# Recognition of a strand edge and its flanking helices by a minibinder

An exposed β-strand edge poses a mixed chemical problem: its backbone offers hydrogen bonds, while the surrounding side chains present both hydrophobic and charged surfaces. A binder must compensate for the water it displaces from each. Here the edge belongs to a Roseobacteraceae protein annotated as a beta-lactamase hydrolase-like protein phosphatase-like domain-containing protein, and the binder has 63 residues.

The target sequence, possibly a single domain, is: MTAQISTDDLPLIHALGFRSVMCNRPDGETQDQQLFAAIAQAADNVEMVSCYLPVPREGPSPETISSFLEALDTLPKPILAYCASGERSKRLFEKAHSEKSDTT

The starting binder is: MLEEFREIVGSEEVFEAVLRYMERYGSEEAEEFLSSVVRAFREGEIMVMSEPDQEFLKRLRNQ

This is the structural model for those sequences.
């Protein structure tokens, strides 16, 4: 049983005040997984912006981290980021903040 | 924090659902979720959903 965000959760997410949702789970990890396209449609139905930024189980690449930082600058805020359990989204956030501080 | 959350959420129905949840199941889980939402609005501009946060959201939707 997965706790992942589903299309049915988007209206409540919008009511909580979020204006963007970021999907960090790659499509196709499980057969029962809702595809990003379905999440994007549900977000559009409540006038929320969606972003697909998949993070593989191995962790985010430098390119993924750069895309995340750009998304933080451009997406309507606040943003809700999710994956299967939140661990990959958390690692991405932590890595991005570390790189932001360590940029040479 | 409940007061700041109320100001952020545009729905009295959602706010009341959170209050019902806290009365039924206790406040600890709800307060952690609310703290993350408020922080996203005030400081971080992003909330990363943890597994407990995802579980809380689904329970709240069913209230």
């Amino acid at each position: 049983m997965t706790a992942q965000i589903s299309t049915d959760d988007l209206p409540l997410i919008h009511a909580l005040g979020f204006r963007s949702v970021m999907c960090n789970r790659p499509d196709g990890e499980t057969q029962d997984q809702q595809l990003f396209a379905a999440i994007a449609q549900a977000a559009d139905n409540v006038e929320m912006v969606s972003c697909y930024l998949p993070v593989p189980r191995e962790g985010p690449s430098p390119e993924t981290i750069s895309s995340f930082l750009e998304a933080l600058d451009t997406l309507p805020k606040p943003i809700l980021a999710y994956c299967a359990s939140g661990e990959r989204s958390k690692r991405l956030f932590e890595k991005a903040h570390s790189e932001k501080s360590d940029t040479t | 924090m409940l007061e700041e959350f109320r100001e952020i959420v545009g729905s009295e129905e959602v706010f009341e659902a959170v209050l019902r949840y806290m009365e039924r199941y206790g406040s600890e889980e709800a307060e952690e979720f609310l703290s993350s939402v408020v922080r996203a609005f005030r400081e971080g501009e992003i909330m990363v959903m943890s597994e407990p946060d995802q579980e809380f959201l689904k329970r709240l939707r069913n209230q």

All structures and changes in binding described here are computed predictions, not measurements. Each trial alters the parent sequence, meaning the best design so far, and its changes carry forward only where stated.

## The strand pairing and its surroundings

Initially, binder residues 45 to 49 pair with the backbone of target Ile79 and Ala81. The binder's first three helices cover target Leu12, Leu16 and Phe18, while its fourth meets the target's N-terminal segment and Asp9.

The first trial puts threonine in place of Val9 and glutamine in place of Glu55, and in the prediction seems to do nothing. Threonine, shaped much like valine, still rests against target Leu16, and binder position 55 only grazes target Ala3 either way.

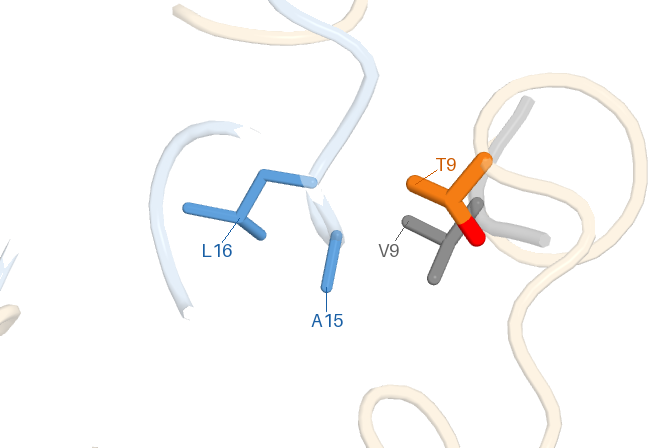
Threonine (orange) in place of Val9 (gray), with target Ala15 and Leu16 (blue). These views use one predicted model apiece and draw its polar contacts as dashes; the description keeps to bonds found in a majority of the models.

A variant with aspartate in place of Glu45, tyrosine in place of both Met49 and Ser50, and lysine in place of Leu57 is predicted to lose much of its affinity. It cannot be placed reliably on the target. Binder Leu57 normally touches target Leu12 and Ile13, where a charge could be costly, but any of the changes may contribute.

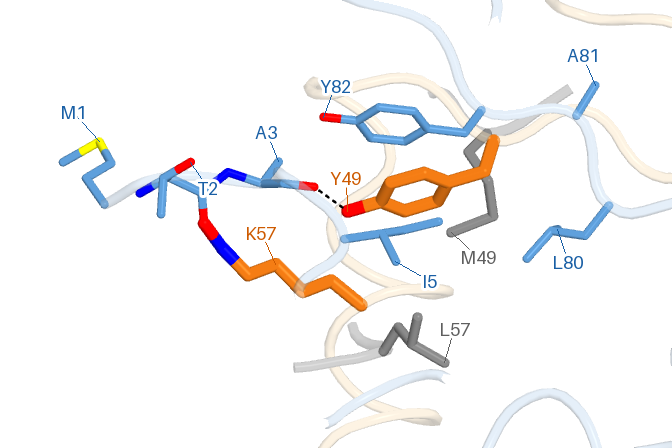
Tyrosine in place of Met49 and lysine in place of Leu57, with target residues including Ile5, Leu80 and Tyr82.

Substituting glutamate in place of Val9 and tyrosine in place of Gln54 is neutral for computed affinity. Glutamate gives up the contact with target Leu16. Tyrosine trades hydrogen bonds to the backbone of target Ala3 and Ala84 for one to Asp9, and lies along target Thr2 to Ile5. Gains and losses may cancel.

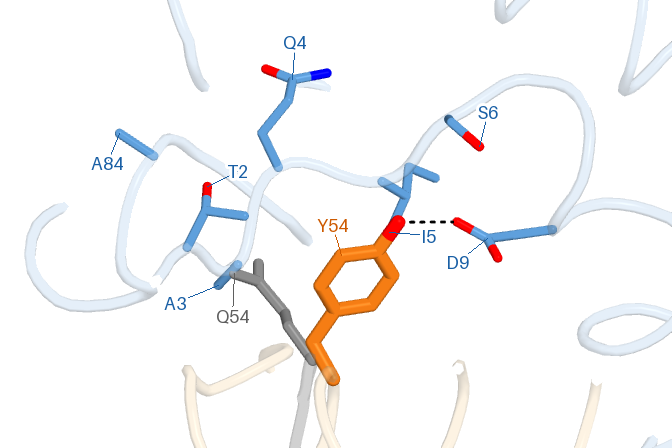
Tyrosine in place of Gln54, with target Thr2 to Ser6, Asp9 and Ala84.

If the binder takes on phenylalanine in place of Val14, valine in place of Glu51, serine in place of Gln54 and glutamate in place of Arg61, its engagement is expected to be severely impaired. No dependable structure emerges. One plausible cause is charge reversal at binder position 61, where arginine had formed a salt bridge with target Asp9, beside Asp8.

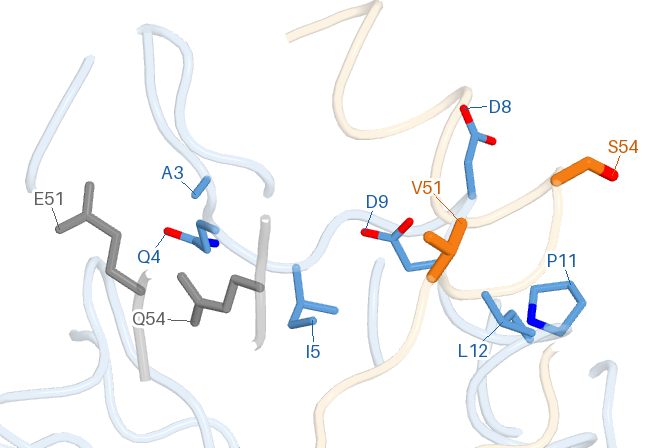
Serine in place of Gln54 and valine in place of Glu51, overlaid on the parent's pose, with target residues including Ala3, Gln4 and Asp9.

Arginine in place of Glu32 and phenylalanine in place of Val48 seem to make no difference to modelled binding. Binder position 32 lies outside the interface. The new ring on the strand retains target Ser89, Lys90 and Phe93 and adds Ala81, but binder Ile46 loses target Leu72, perhaps offsetting the gain.

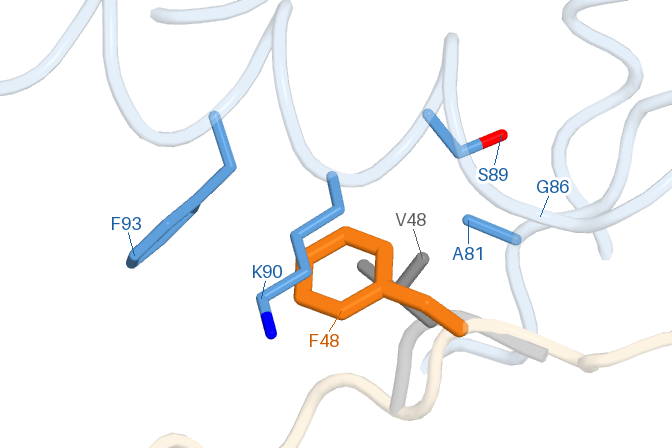
Phenylalanine in place of Val48, with target Ala81, Gly86, Ser89, Lys90 and Phe93.

The variant with asparagine in place of Ser11, histidine in place of Phe41, isoleucine in place of Val48 and arginine in place of Gln54 is predicted to gain affinity, and becomes the parent sequence. Arginine exchanges glutamine's hydrogen bonds for one to the backbone of target Gln4 and a salt bridge with Asp9. Histidine keeps the old ring's contacts with target Gly17 and Pro78 while bonding to the backbone of Leu16. Isoleucine additionally reaches target Gly86, and asparagine merely brushes Ala15. The new polar interactions are plausible contributors, though none is isolated.

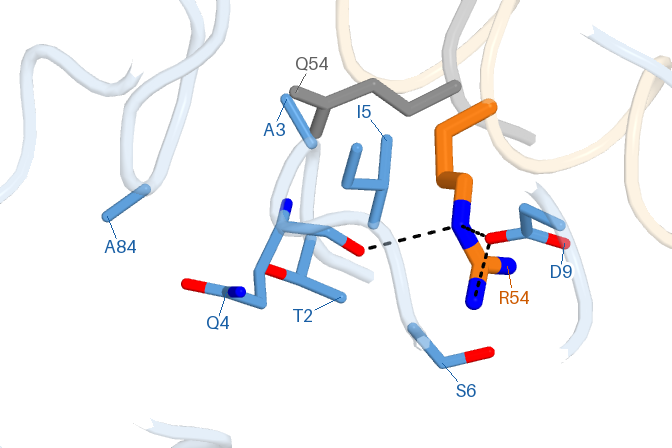
Arginine in place of Gln54, with target Thr2 to Ser6, Asp9 and Ala84.

## The binder strand and its adjoining loops

Substituting arginine in place of Glu3, valine in place of Ile8 and glycine in place of Glu45 enhances predicted affinity, and all are carried forward. Neither helical position holds a target contact, and glycine simply preserves the backbone hydrogen bond to target Ile79. Glutamate's original salt bridge with target Lys77 is already absent in the parent. Glycine might ease the turn into the strand, but the contacts do not explain the gain.

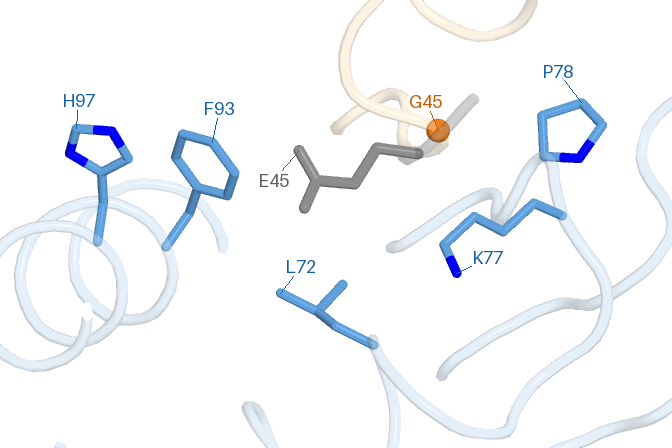
Glycine in place of Glu45, with target residues including Lys77 and Pro78.

With isoleucine in place of Val9, arginine in place of Ile46 and phenylalanine in place of Leu57, engagement is expected to be impaired. Binder Ile46 occupies a hydrophobic pocket formed by target Phe68, Leu72, Ile79, Ala81 and Phe93. Arginine, whose charge is expensive to bury, retains only Ile79 and Phe93. This seems the likeliest cause, since the other positions keep their partners and phenylalanine adds target Leu16.

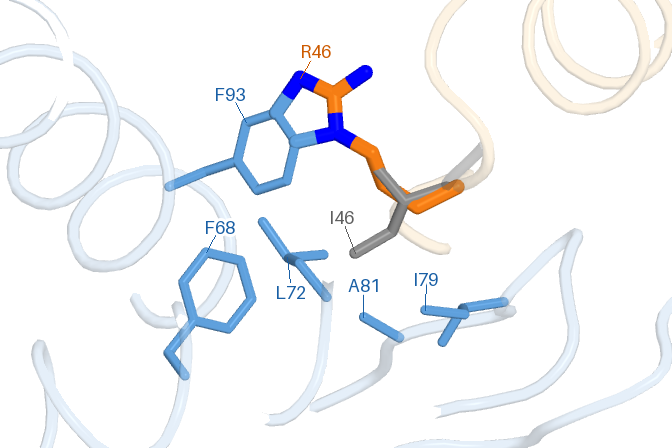
Arginine in place of Ile46, with target Phe68, Leu72, Ile79, Ala81 and Phe93.

A variant carrying isoleucine in place of Val37 and glutamate in place of Met49 is predicted to lose affinity. Isoleucine meets target Phe18 more fully. Glutamate keeps the backbone bond to target Ala81 but loses Ala3, and sets a carboxylate against target Ile5, Leu80 and Tyr82. Stripping water from that charge probably costs more than the added packing returns.

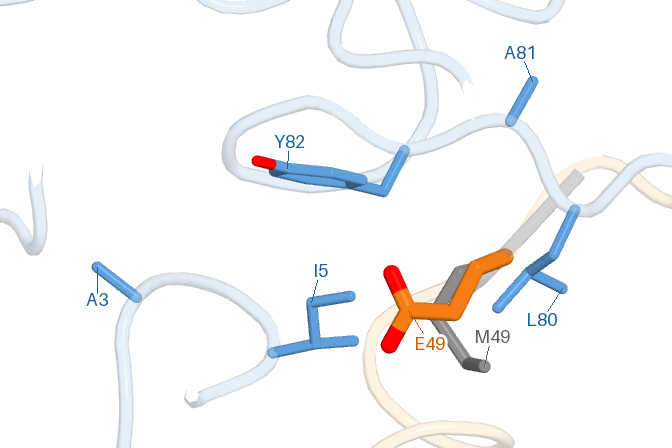
Glutamate in place of Met49, with target Ala3, Ile5 and Leu80 to Tyr82.

Introducing asparagine in place of Ile46, threonine in place of Glu51, phenylalanine in place of Leu57 and glutamine in place of Arg61 sharply reduces computed affinity. Polar asparagine loses target Phe68, Leu72 and Ala81, threonine keeps only target Met1, and glutamine offers target Asp9 a hydrogen bond instead of a salt bridge. Phenylalanine again reaches target Leu16, apparently without making up for these losses.

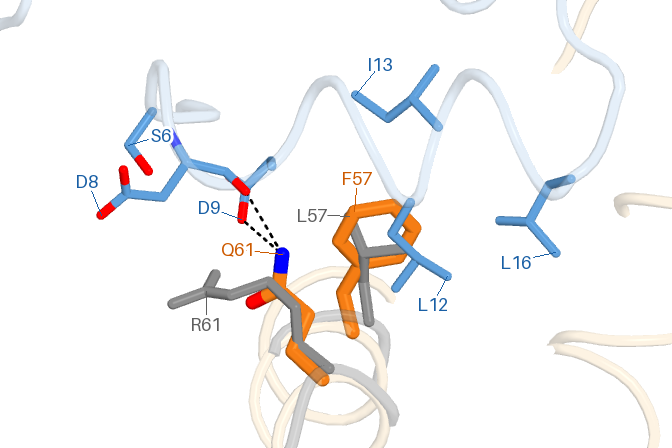
Phenylalanine in place of Leu57 and glutamine in place of Arg61, with target residues including Asp8, Asp9, Leu12 and Leu16.

If the binder takes on leucine in place of both Ile46 and Met49, with alanine in place of Pro52, its modelled engagement is preserved. Binder Leu46 loses target Phe68 and Ala81, Leu49 loses target Ala3 and Ile5, and position 52 still only skims target Met1. Both leucines keep nonpolar surfaces covered, suggesting that hydrophobic character matters more here than exact fit.

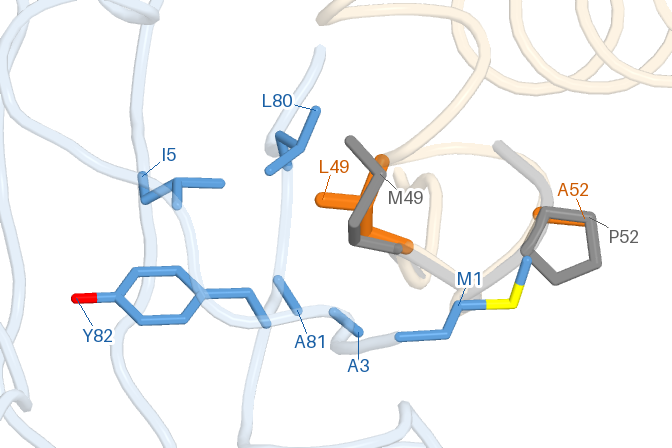
Leucine in place of Met49 and alanine in place of Pro52, with target residues including Met1, Leu80 and Tyr82.

## The helical contacts and the interface rim

Tyrosine in place of Val9 and phenylalanine in place of Arg61 seem to hurt predicted binding badly. Tyrosine extends from target Leu16 to Ala15 and Gly17, adding a hydrogen bond. Phenylalanine keeps target Leu12 but abandons Asp8 and the salt bridge with Asp9. The lost charge pairing is the readier explanation, although tyrosine's bulk could also matter.

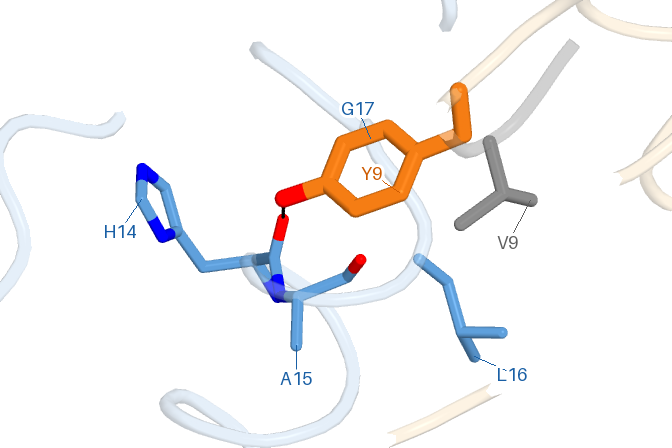
Tyrosine in place of Val9, with target His14 to Gly17.

The variant with lysine in place of Gly45, leucine in place of Met49 and glutamine in place of Arg54 is expected to lose a great deal of affinity. Its position on the target is uncertain. Since this leucine is tolerated in an earlier trial, suspicion falls on losing the flexible glycine and arginine's salt bridge with target Asp9.

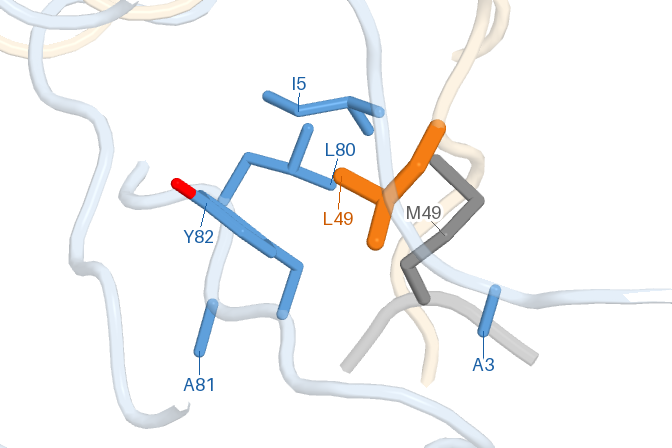
Leucine in place of Met49, overlaid on the parent's pose, with target Ala3, Ile5 and Leu80 to Tyr82.

Substituting isoleucine in place of Val14, glutamine in place of Ile48 and aspartate in place of Glu51 reduces predicted affinity. Isoleucine adds target Leu12, but glutamine loses target Gly86 and Lys90. The shorter aspartate bonds to the backbone of target Ala3 while releasing Met1 and Ser85. Thinner packing at either site could account for the decline.

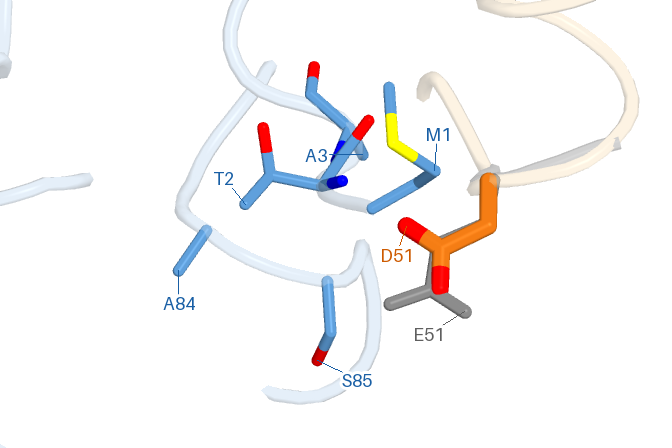
Aspartate in place of Glu51, with target Met1 to Ala3, Ala84 and Ser85.

Should the binder adopt methionine in place of Val9, leucine in place of Asn11 and tryptophan in place of Gly45, its engagement is predicted to be greatly impaired. The contacts give no reason: methionine retains target Leu16, leucine settles against target Ala15, and tryptophan adds target Lys77. The loop may need a conformation that glycine adopts more easily.

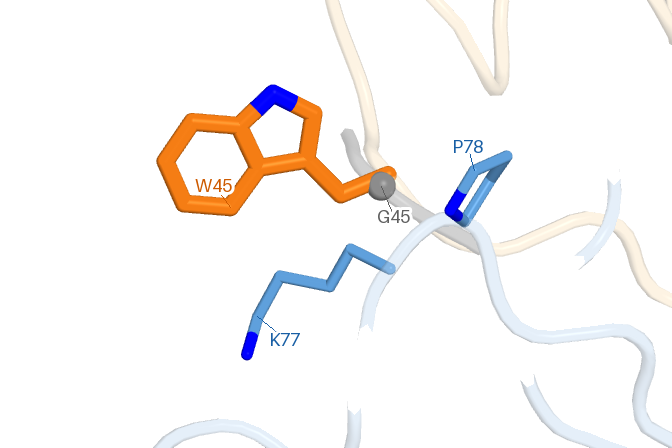
Tryptophan in place of Gly45, with target Lys77 and Pro78.

Leucine in place of Glu31 and arginine in place of Glu32 seem to help computed binding, and both enter the parent sequence. These positions in the third helix make no lasting target contact before or after, and binder Met49 even loses target Ile5. The benefit may be indirect, through helix stability or overall charge.

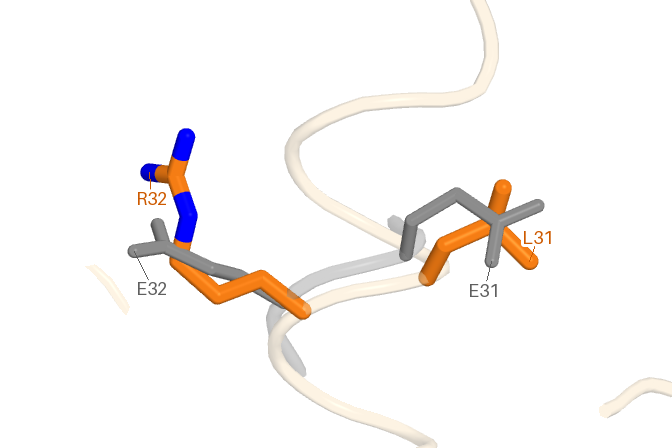
Leucine in place of Glu31 and arginine in place of Glu32, with no target residue near enough to show.

A variant with glutamate in place of Ile46, tryptophan in place of Arg54, phenylalanine in place of Leu60 and glutamine in place of Arg61 is predicted to lose affinity heavily. Glutamate brings charge to the hydrophobic pocket and loses target Phe68 and Ala81. Both arginine salt bridges to target Asp9 disappear, although binder Lys58 forms one. Tryptophan spreads onto target Ile13, Leu80 and Tyr82, and phenylalanine retains target Leu12, but this packing apparently cannot compensate.

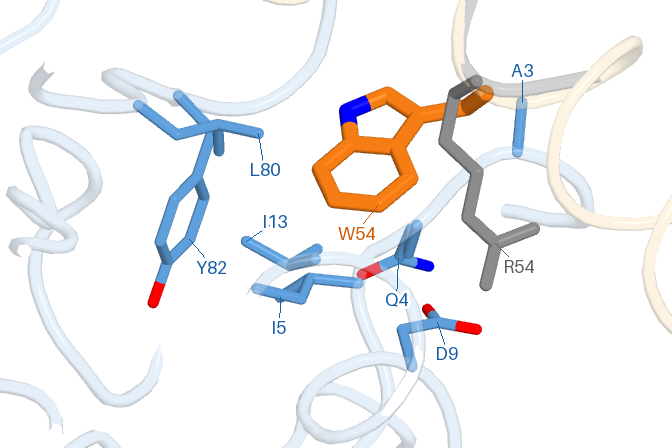
Tryptophan in place of Arg54, with target residues including Asp9, Ile13, Leu80 and Tyr82.

Introducing glycine in place of Glu28 and leucine in place of Met49 reduces modelled affinity. Leucine loses target Ala3, and binder Met47 loses target Leu80. Similar losses are tolerated in the earlier double-leucine variant, so glycine, though outside the interface, may contribute by loosening the binder's third helix.

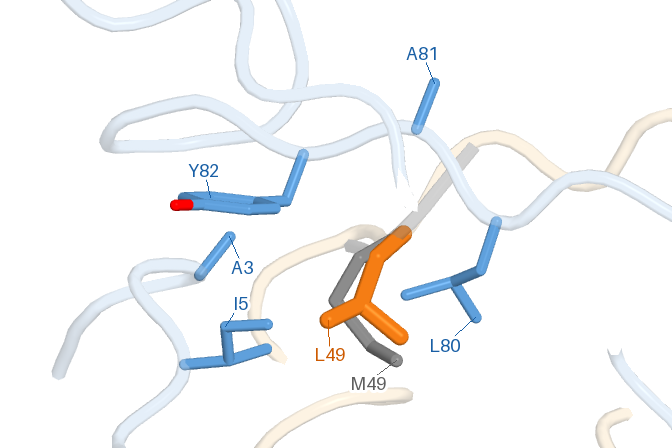
Leucine in place of Met49, with target Ala3, Ile5 and Leu80 to Tyr82.

## The interface as a whole

The best design arises in the sixteenth trial and is predicted to bind far better than the start, with a confidently modelled interface. Its new residues are Arg3, Val8, Asn11, Leu31, Arg32, His41, Gly45, Ile48 and Arg54.

Its sequence is: MLREFREVVGNEEVFEAVLRYMERYGSEEALRFLSSVVRAHREGGIMIMSEPDREFLKRLRNQ

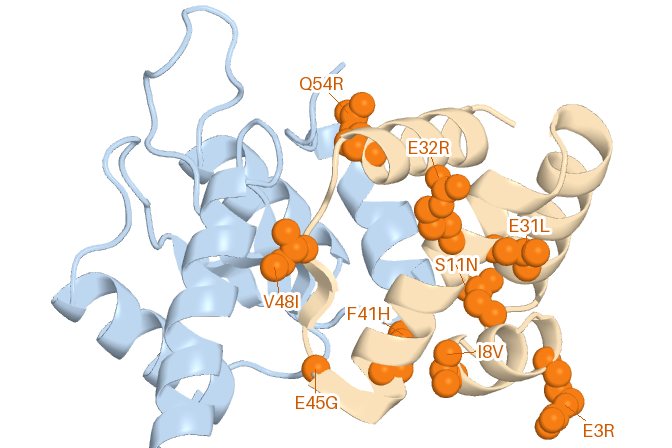
The final complex, with the target pale blue, the binder pale orange and side chains that differ from the start as orange spheres.

Because every trial combines changes, preferences at single positions remain inferences. The predictions favor a binder strand paired with target Ile79 and Ala81 and furnished with hydrophobic side chains: isoleucine or leucine at 46 for the pocket, Met47 against target Phe18, a nonpolar residue at 48 against target Phe93, and preferably methionine at 49 over target Leu80 and Tyr82. Glycine at 45 is the favored lead-in.

In the binder's helices, they favor Arg54 and Arg61 paired with target Asp9, Glu51 along the target's N-terminus, His41 bonded to the backbone of target Leu16, and nonpolar Phe5, Phe33, Leu57 and Leu60 over target Leu12, Ile13 and Leu16. They disfavor polar or charged residues at binder position 46, charge at 49, replacing Gly45, and exchanging the arginine salt bridges for extra bulk.